# Substitutions in a nanobody directed at a RelE/ParE family toxin

The site poses a mixed chemical problem: a binder must cover nonpolar side chains, accommodate both acidic and basic neighbours, and satisfy the backbone of an exposed strand. The target is a RelE/ParE family toxin from a type II toxin-antitoxin system of Methylococcaceae. All structures and effects on binding reported here come from computation rather than experiment.

Target sequence: MNWSVQIKEKAVKSLAKINRKDAETIWHFLENELPTMENPRQKGKALVVEFRGMWRYRIGDYRIICEIQDQKVTVMVIEVEHRSKVYKLH

Starting nanobody sequence: QVQLVESGGGLVQPGGSLRLSCAASGFISRMRLFSWVRQAPGEGFEWVSSIIGKIRVTDGDSAKGRFTTSRDDAKNTLYLQMSNLQPEDTGVYYCATADIRDGDFGLDSWGQGTQVTVSS

Backbone model:
Amino acid sequence: MNWSVQIKEKAVKSLAKINRKDAETIWHFLENELPTMENPRQKGKALVVEFRGMWRYRIGDYRIICEIQDQKVTVMVIEVEHRSKVYKLH
Amino acid sequence: QVQLVESGGGLVQPGGSLRLSCAASGFISRMRLFSWVRQAPGEGFEWVSSIIGKIRVTDGDSAKGRFTTSRDDAKNTLYLQMSNLQPEDTGVYYCATADIRDGDFGLDSWGQGTQVTVSS
């Protein structure tokens, strides 16, 4: 069973700011690995506080925050961010 | 450096379907965004859909789910499957591309367009 992977514009903008090598590694995961998983929850971890109800995968120094929509057989990429999950005021 | 040629337009009755094709040639990096954009007579451009590689971008869908964008990597061809067409969908449909690293997704290459006319 193949899962549809779709992406929000905000996440595309985040990927565009990441260095080319890391962005290509993340993109390879989204295009080729994630859609072919029998169970998209077989990797990654549930988020229970910050993005409650979401799922995340870790690729290098980045985490990929997703909503897994079982009824639509779809994984929606919501955000890509550095794994430090920095909440800082500057 | 990317050349784009649209085809598949034509005259169709309301409720009908068309599949547009966009043949791309030249060097195409994995991180290029391809968009379908349309223009009705006397109007500005309207975004229809975008795809990066095999992944559709889901924000801002002017066709409200009636159109599906896909890509055939082996042929370097993008498709726009249009269904339940209405007179409001009449216009010239362009395939265009951008490097997502431009920050604002500025479309840097455009095809010549293909006319879609929906008329009862």

Residues are numbered sequentially along each chain, not by an antibody scheme. Substitutions are always in the nanobody. Each candidate is made from, and compared with, the reference, meaning the best design so far.

## 1. Positions 31 and 101

With p.Met31Ser/p.Arg101Glu in place, the target is predicted to be engaged less well than by the reference. In the reference, Met31 of CDR1 lies against target Trp27, while Arg101 of CDR3 hydrogen-bonds to the backbone of target Ala16 and Ile18. The candidate has no reliable pose, and the two effects cannot be separated.

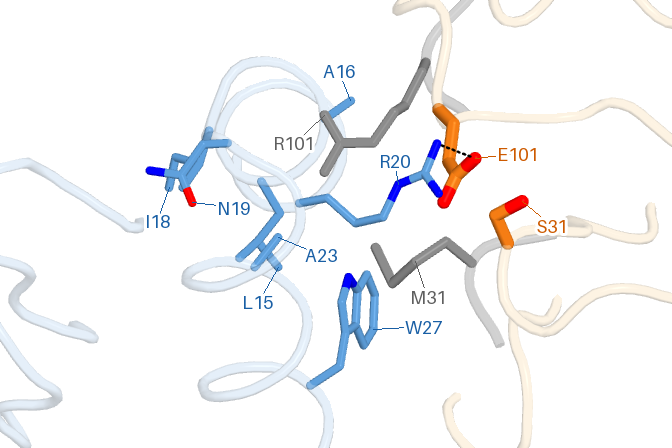
Substitutions p.Met31Ser/p.Arg101Glu near target Ala16, Arg20 and Trp27, with old side chains gray, new ones orange and target residues blue. Dashes in these pictures mark polar contacts in a single prediction; a bond that most other predictions lack is treated as absent in the text.

## 2. Position 99

In silico, p.Asp99Asn should leave affinity about unchanged. Neither side chain at this CDR3 position touches the target consistently, so the charge appears dispensable in this background. Asp99 stays.

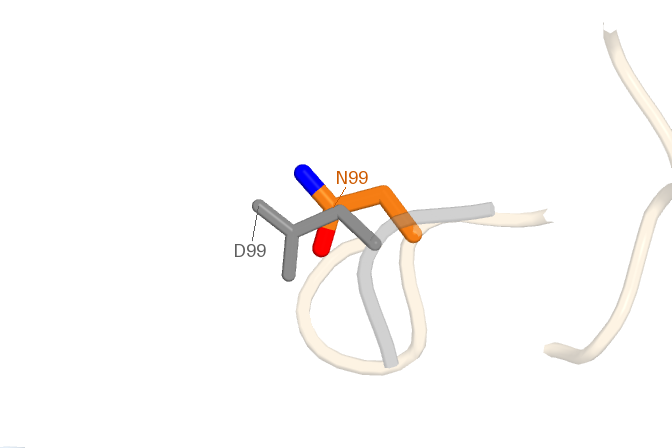
Substitution p.Asp99Asn, with no target residue close enough to draw.

## 3. Positions 52 and 55

The modelled interaction of p.Ile52Val/p.Ile55His loses strength against the reference. In CDR2, Ile52 covers target Val12 and Trp27, and Ile55 nestles among Gln6, Ile7, Trp27, Leu30 and Glu31. The candidate cannot be placed with confidence; a shorter side chain and a polar ring may both suit this largely nonpolar patch poorly.

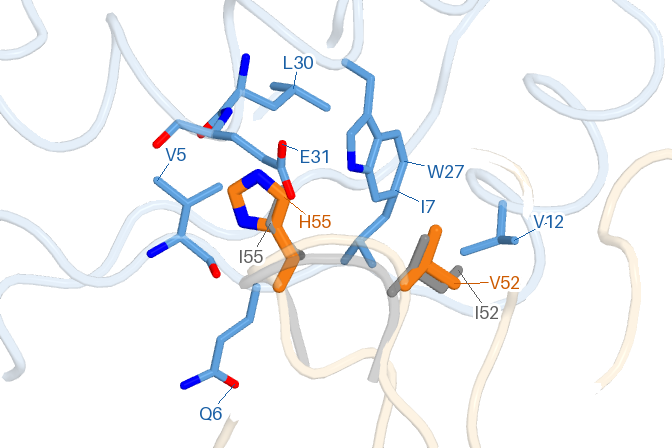
Substitutions p.Ile52Val/p.Ile55His laid onto the earlier design's pose, near target Ile7, Val12, Trp27 and Leu30.

## 4. Positions 58 and 101

When p.Thr58Ile/p.Arg101Phe is made, predicted binding goes up, and this candidate becomes the reference. Ile58 in CDR2 keeps threonine's contacts with target Gln6, Met76 and the Ile7 backbone, adding packing against Lys8 and a backbone hydrogen bond with Glu9. Phe101 trades arginine's hydrogen bonds for packing against target Ala16, Arg20 and Ala23.

Binder Asp99 now forms a salt bridge with target Arg20, plausibly helped by removal of the neighbouring positive charge. Binder Phe105 gains contact with target Ala16, while it and Asp59 stop packing against target Glu9. Neither substitution can be credited alone.

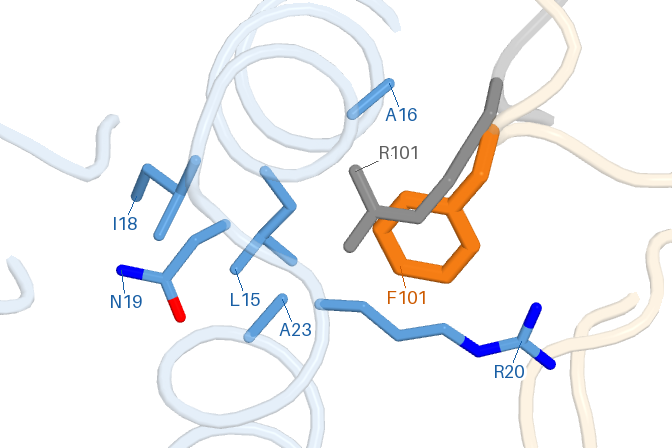
Substitution p.Arg101Phe beside target Ala16, Arg20 and Ala23.

## 5. Positions 59 and 101

In the p.Asp59Asn/p.Phe101Glu candidate, the computed interaction is greatly weakened, and no dependable pose emerges. Asp59 of CDR2 only grazes target Glu9 in the reference, so replacing the well-packed Phe101 ring with a carboxylate is the likelier cause.

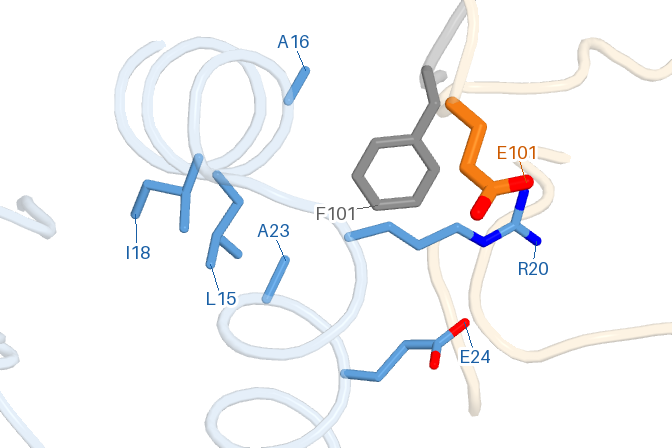
Substitution p.Phe101Glu laid onto the earlier design's pose, near target Ala16, Arg20, Ala23 and Glu24.

## 6. Position 52

With p.Ile52Phe in place, predicted engagement is far worse. The ring still meets target Trp27 but loses Val12. The salt bridge from binder Asp99 to target Arg20 also disappears, although binder Lys54 gains packing against target Glu31. The larger side chain probably disturbs how the nanobody seats.

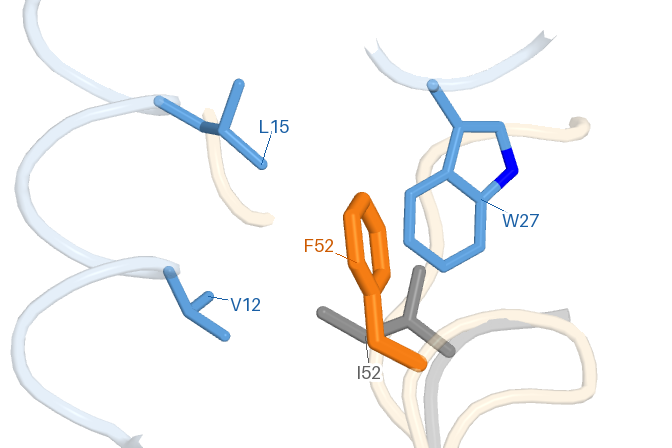
Substitution p.Ile52Phe beside target Val12, Leu15 and Trp27.

## 7. Positions 58 and 105

In silico, p.Ile58Phe/p.Phe105Gly should barely alter affinity, and the reference stands. Phe58 retains target Lys8, Met76 and the Ile7 backbone bond, but loses Gln6 and the Glu9 bond. Glycine gives up the CDR3 contacts of Phe105 with target Val12, Lys13 and Ala16. Either these contacts matter little or gains, such as binder Lys54 meeting target Glu31, offset them.

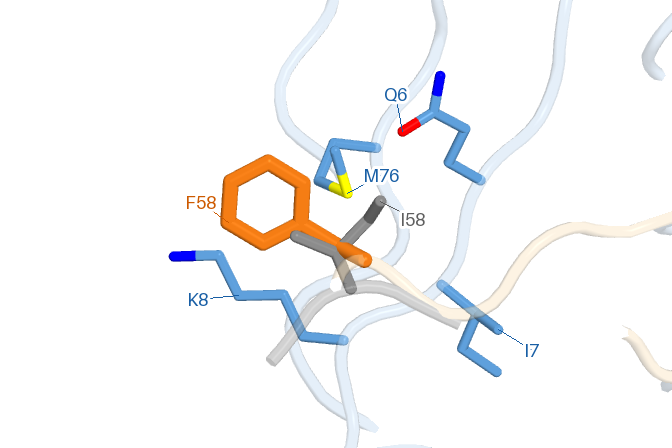
Substitution p.Ile58Phe beside target Gln6, Ile7, Lys8 and Met76.

## 8. Positions 30 and 56

The interaction of p.Arg30Asn/p.Arg56Tyr is predicted to lose strength. Arg30 in CDR1 forms a salt bridge with target Glu31, whereas Asn30 merely brushes Glu24 and Trp27. Tyr56 in CDR2 preserves the backbone bond to target Ile7. The visible loss is thus at position 30, though the tyrosine may contribute.

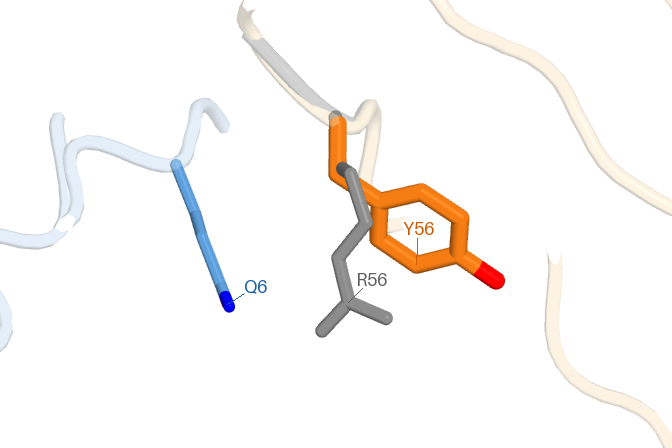
Substitution p.Arg56Tyr near target Gln6.

## 9. Positions 52 and 54

When p.Ile52Thr/p.Lys54Tyr is made, predicted binding falls sharply, leaving no credible pose. Threonine brings a hydroxyl to where Ile52 covers target Val12 and Trp27. Tyrosine removes a positive charge from CDR2, where Lys54 makes a backbone hydrogen bond to the acidic target Glu31. Either could be responsible.

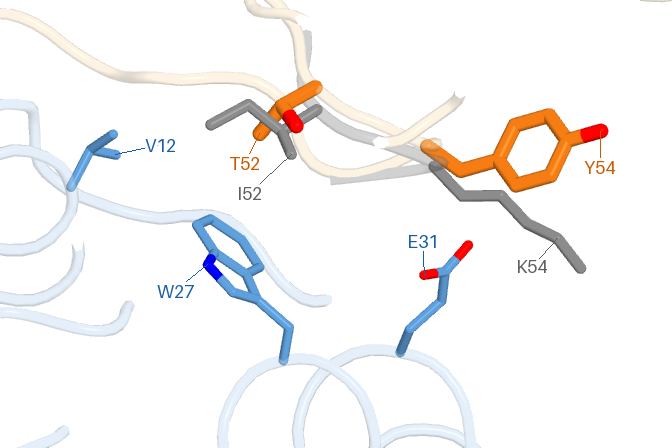
Substitutions p.Ile52Thr/p.Lys54Tyr near target Val12, Trp27 and Glu31.

## 10. Positions 29 and 55

In the p.Ser29Thr/p.Ile55Leu candidate, the modelled interaction is weakened. Thr29 in CDR1 loses serine's marginal contact with target Arg20. Leu55 still reaches target Val5, Ile7, Trp27, Leu30 and Glu31, but not Gln6. Side-chain branching may matter here, although the pair does not isolate it.

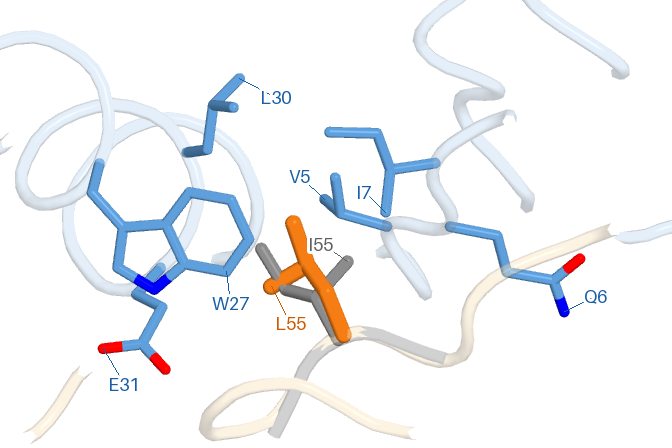
Substitution p.Ile55Leu among target Val5, Gln6, Ile7, Trp27, Leu30 and Glu31.

## 11. Position 55

With p.Ile55Tyr in place, the target is expected to be engaged far less well, and the pose is uncertain. Ile55 fits between the target's strand and its helical residues Trp27, Leu30 and Glu31. A phenol is probably too bulky and polar for that space.

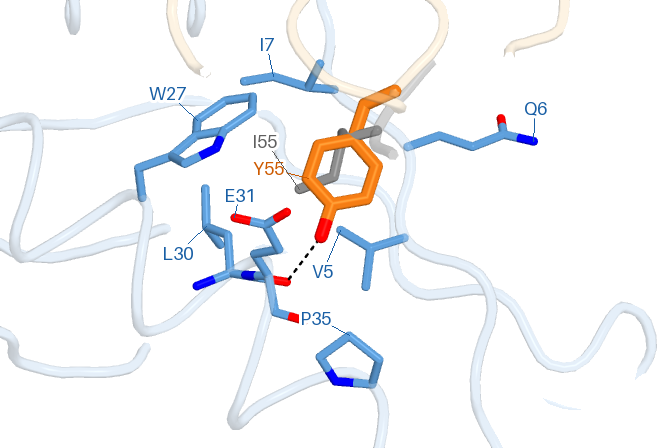
Substitution p.Ile55Tyr near target Val5, Ile7, Trp27, Leu30 and Pro35.

## 12. Positions 56 and 58

In silico, p.Arg56Lys/p.Ile58Ser should leave affinity much as it is; neither is retained. Both positions keep their backbone bonds to target Ile7. Ser58 still touches target Met76 but loses Gln6, Lys8 and the Glu9 bond. Binder Val57 loses target Val12, while Lys54 gains packing against target Glu31. Backbone pairing appears to count for more here than side-chain identity.

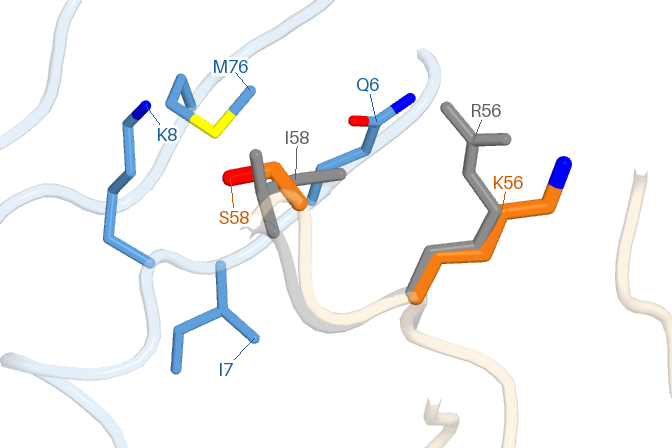
Substitutions p.Arg56Lys/p.Ile58Ser beside target Gln6, Ile7, Lys8 and Met76.

## 13. Positions 56 and 99

The computed interaction of p.Arg56Phe/p.Asp99Ile loses much of its strength, and no trustworthy pose results. Isoleucine cannot reproduce the salt bridge from Asp99 to target Arg20, which was absent when Asn99 was tolerated. Phe56 could in principle keep its backbone bond to target Ile7, but its share of the loss is unknown.

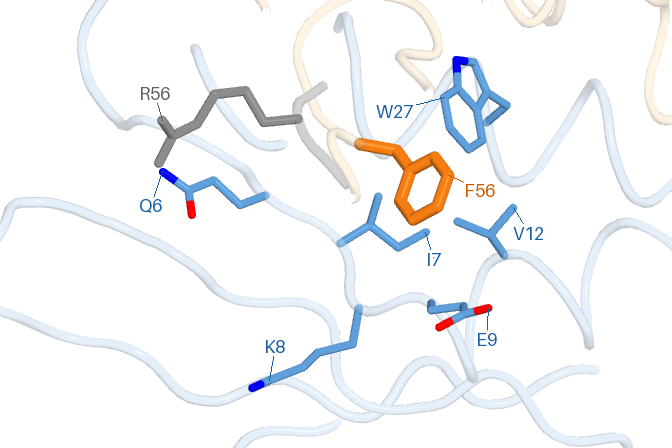
Substitution p.Arg56Phe near target Gln6, Ile7, Lys8 and Glu9.

## 14. Positions 99 and 105

When p.Asp99Ala/p.Phe105Asp is made, predicted binding drops steeply, with no settled pose. Alanine removes the partner of target Arg20, and aspartate brings charge to where Phe105 covers target Val12, Lys13 and Ala16. Since a candidate with Gly105 was tolerated, the lost bridge or the new charge seems likelier to be responsible than the missing ring.

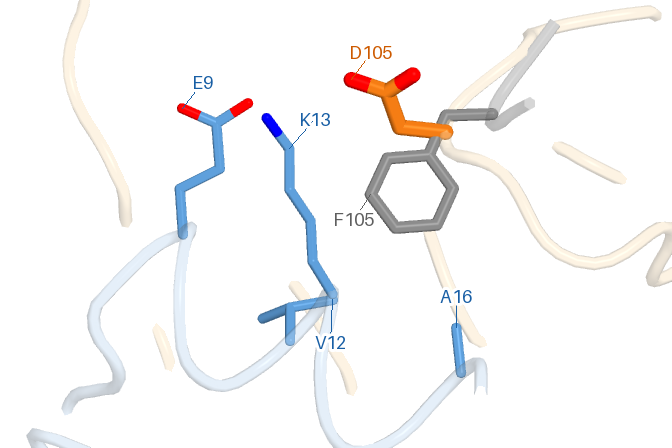
Substitution p.Phe105Asp laid onto the earlier design's pose, near target Glu9, Val12, Lys13 and Ala16.

## 15. Position 102

In the p.Asp102Ser candidate, the predicted interaction is strengthened, making it the new reference. Neither side chain at this CDR3 position holds a contact with the target, so the contacts do not explain the gain.

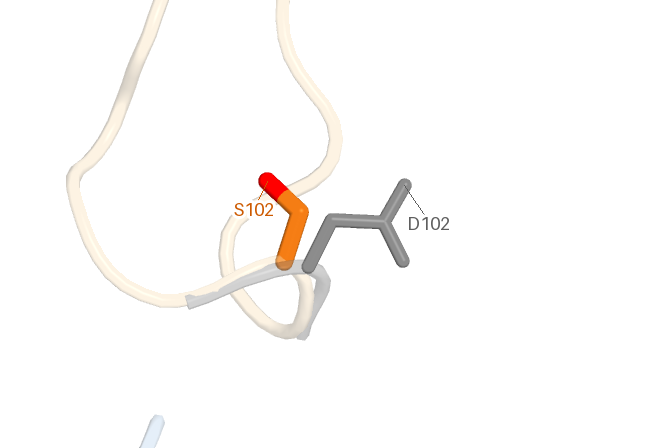
Substitution p.Asp102Ser, with no target residue within drawing range.

## 16. Position 101

With p.Phe101Glu in place, modelled engagement is far worse and the pose unreliable. This substitution is therefore damaging by itself, despite the nearby positive charge of target Arg20. A carboxylate presumably suits the nonpolar surface of target Ala16 and Ala23 poorly, and Glu24 may repel it.

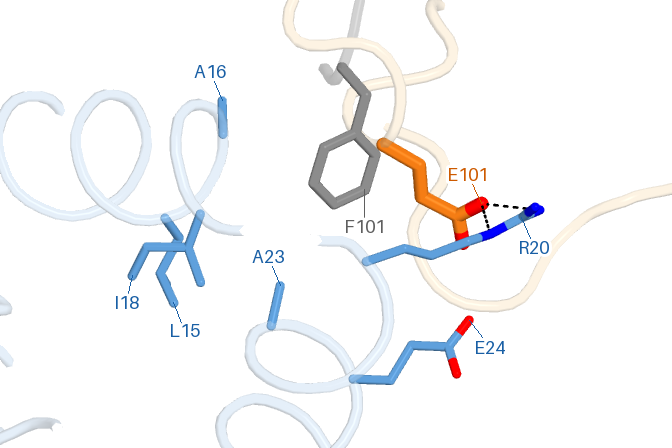
Substitution p.Phe101Glu near target Ala16, Arg20, Ala23 and Glu24.

## 17. Positions 56 and 101

In silico, p.Arg56Lys/p.Phe101Gly should lower affinity. Lys56 keeps the backbone bond to target Ile7, and binder Val57 gains contact with that residue. Gly101 makes a backbone hydrogen bond to target Arg20 but forfeits the ring's packing against Ala16, Arg20 and Ala23. That is the probable cost, as Lys56 was tolerated in candidate 12.

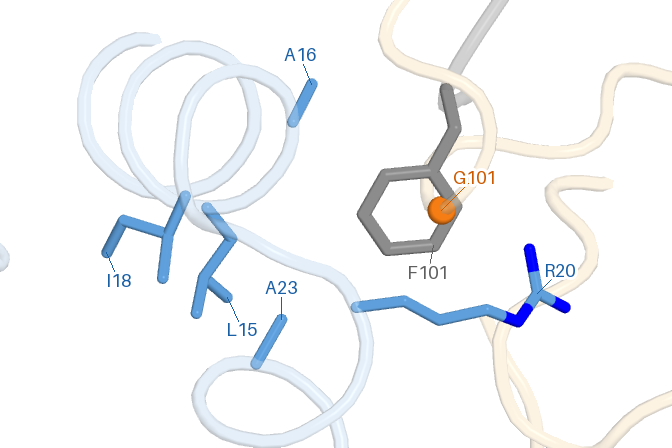
Substitution p.Phe101Gly beside target Ala16, Arg20 and Ala23.

## 18. Positions 30 and 98

The interaction of p.Arg30Leu/p.Ala98Arg is predicted to gain strength, and both substitutions enter the reference. Arg30 by now only rests against target Glu24; Leu30 keeps that contact and adds Trp27, a natural partner for an aliphatic side chain. Position 98 in CDR3 makes no stable contact before or after. Binder Met31 gains target Leu15 and Val57 gains target Ile7, while Phe105 leaves target Val12 and Lys13. Better nonpolar packing is a plausible cause, but an indirect effect of Arg98 remains possible.

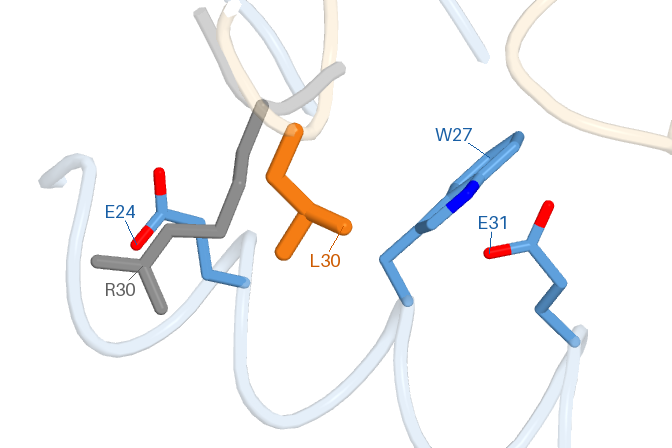
Substitution p.Arg30Leu beside target Glu24, Trp27 and Glu31.

## 19. Positions 31 and 56

When p.Met31Leu/p.Arg56Lys is made, predicted binding stays about level, and the reference is kept. Leu31 preserves methionine's contacts with target Ala23, Glu24 and Trp27, losing only Leu15. Lys56 again maintains the backbone bond to target Ile7.

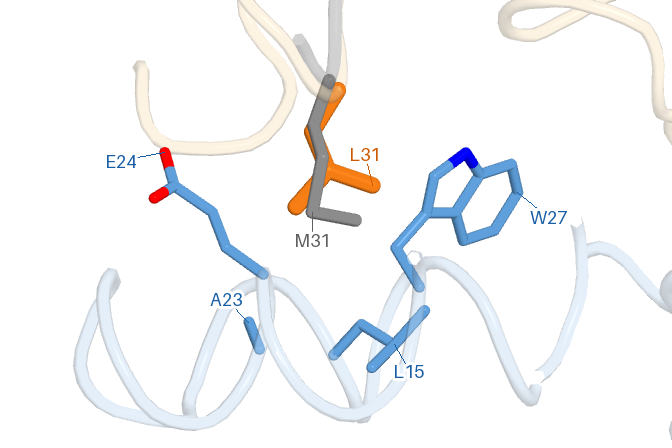
Substitution p.Met31Leu beside target Leu15, Ala23, Glu24 and Trp27.

## Best design and the target's preferences

The best design is candidate 18, carrying p.Arg30Leu/p.Thr58Ile/p.Ala98Arg/p.Arg101Phe/p.Asp102Ser. It is predicted to bind far better than the starting nanobody, with a confidently modelled interface.

Final sequence: QVQLVESGGGLVQPGGSLRLSCAASGFISLMRLFSWVRQAPGEGFEWVSSIIGKIRVIDGDSAKGRFTTSRDDAKNTLYLQMSNLQPEDTGVYYCATRDIFSGDFGLDSWGQGTQVTVSS

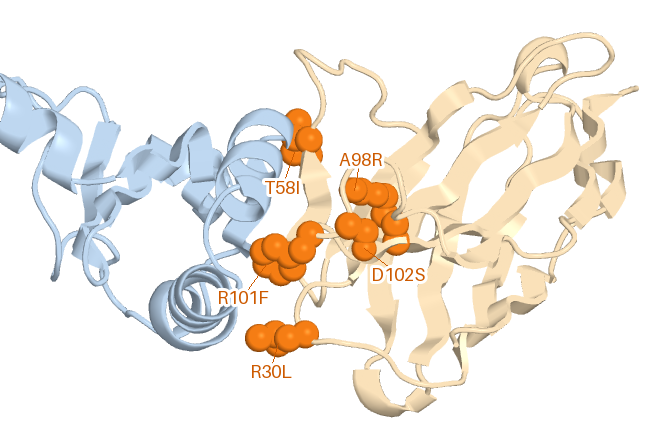
The final complex, with the target pale blue, the nanobody pale orange and side chains that differ from the start as orange spheres.

The predictions favor aliphatic side chains around target Trp27: isoleucine at binder positions 52 and 55, leucine at 30, and methionine or leucine at 31. Aromatic rings at 52 or 55 are strongly disfavored, and even conservative changes there appear only in poorer candidates.

Along the target's strand, the predictions favor keeping the backbone bonds from binder positions 56 and 58 to Ile7. Arginine or lysine serves at 56, and 58 accepts varied side chains. Binder Lys54 stays beside target Glu31.

Near target Ala16, Arg20 and Ala23, the favored arrangement is phenylalanine at binder position 101, with Asp99 available for a salt bridge. Glutamate at 101 is best avoided, as probably are glycine there and nonpolar residues at 99. Serine is favored over aspartate at 102, for reasons the contacts do not reveal.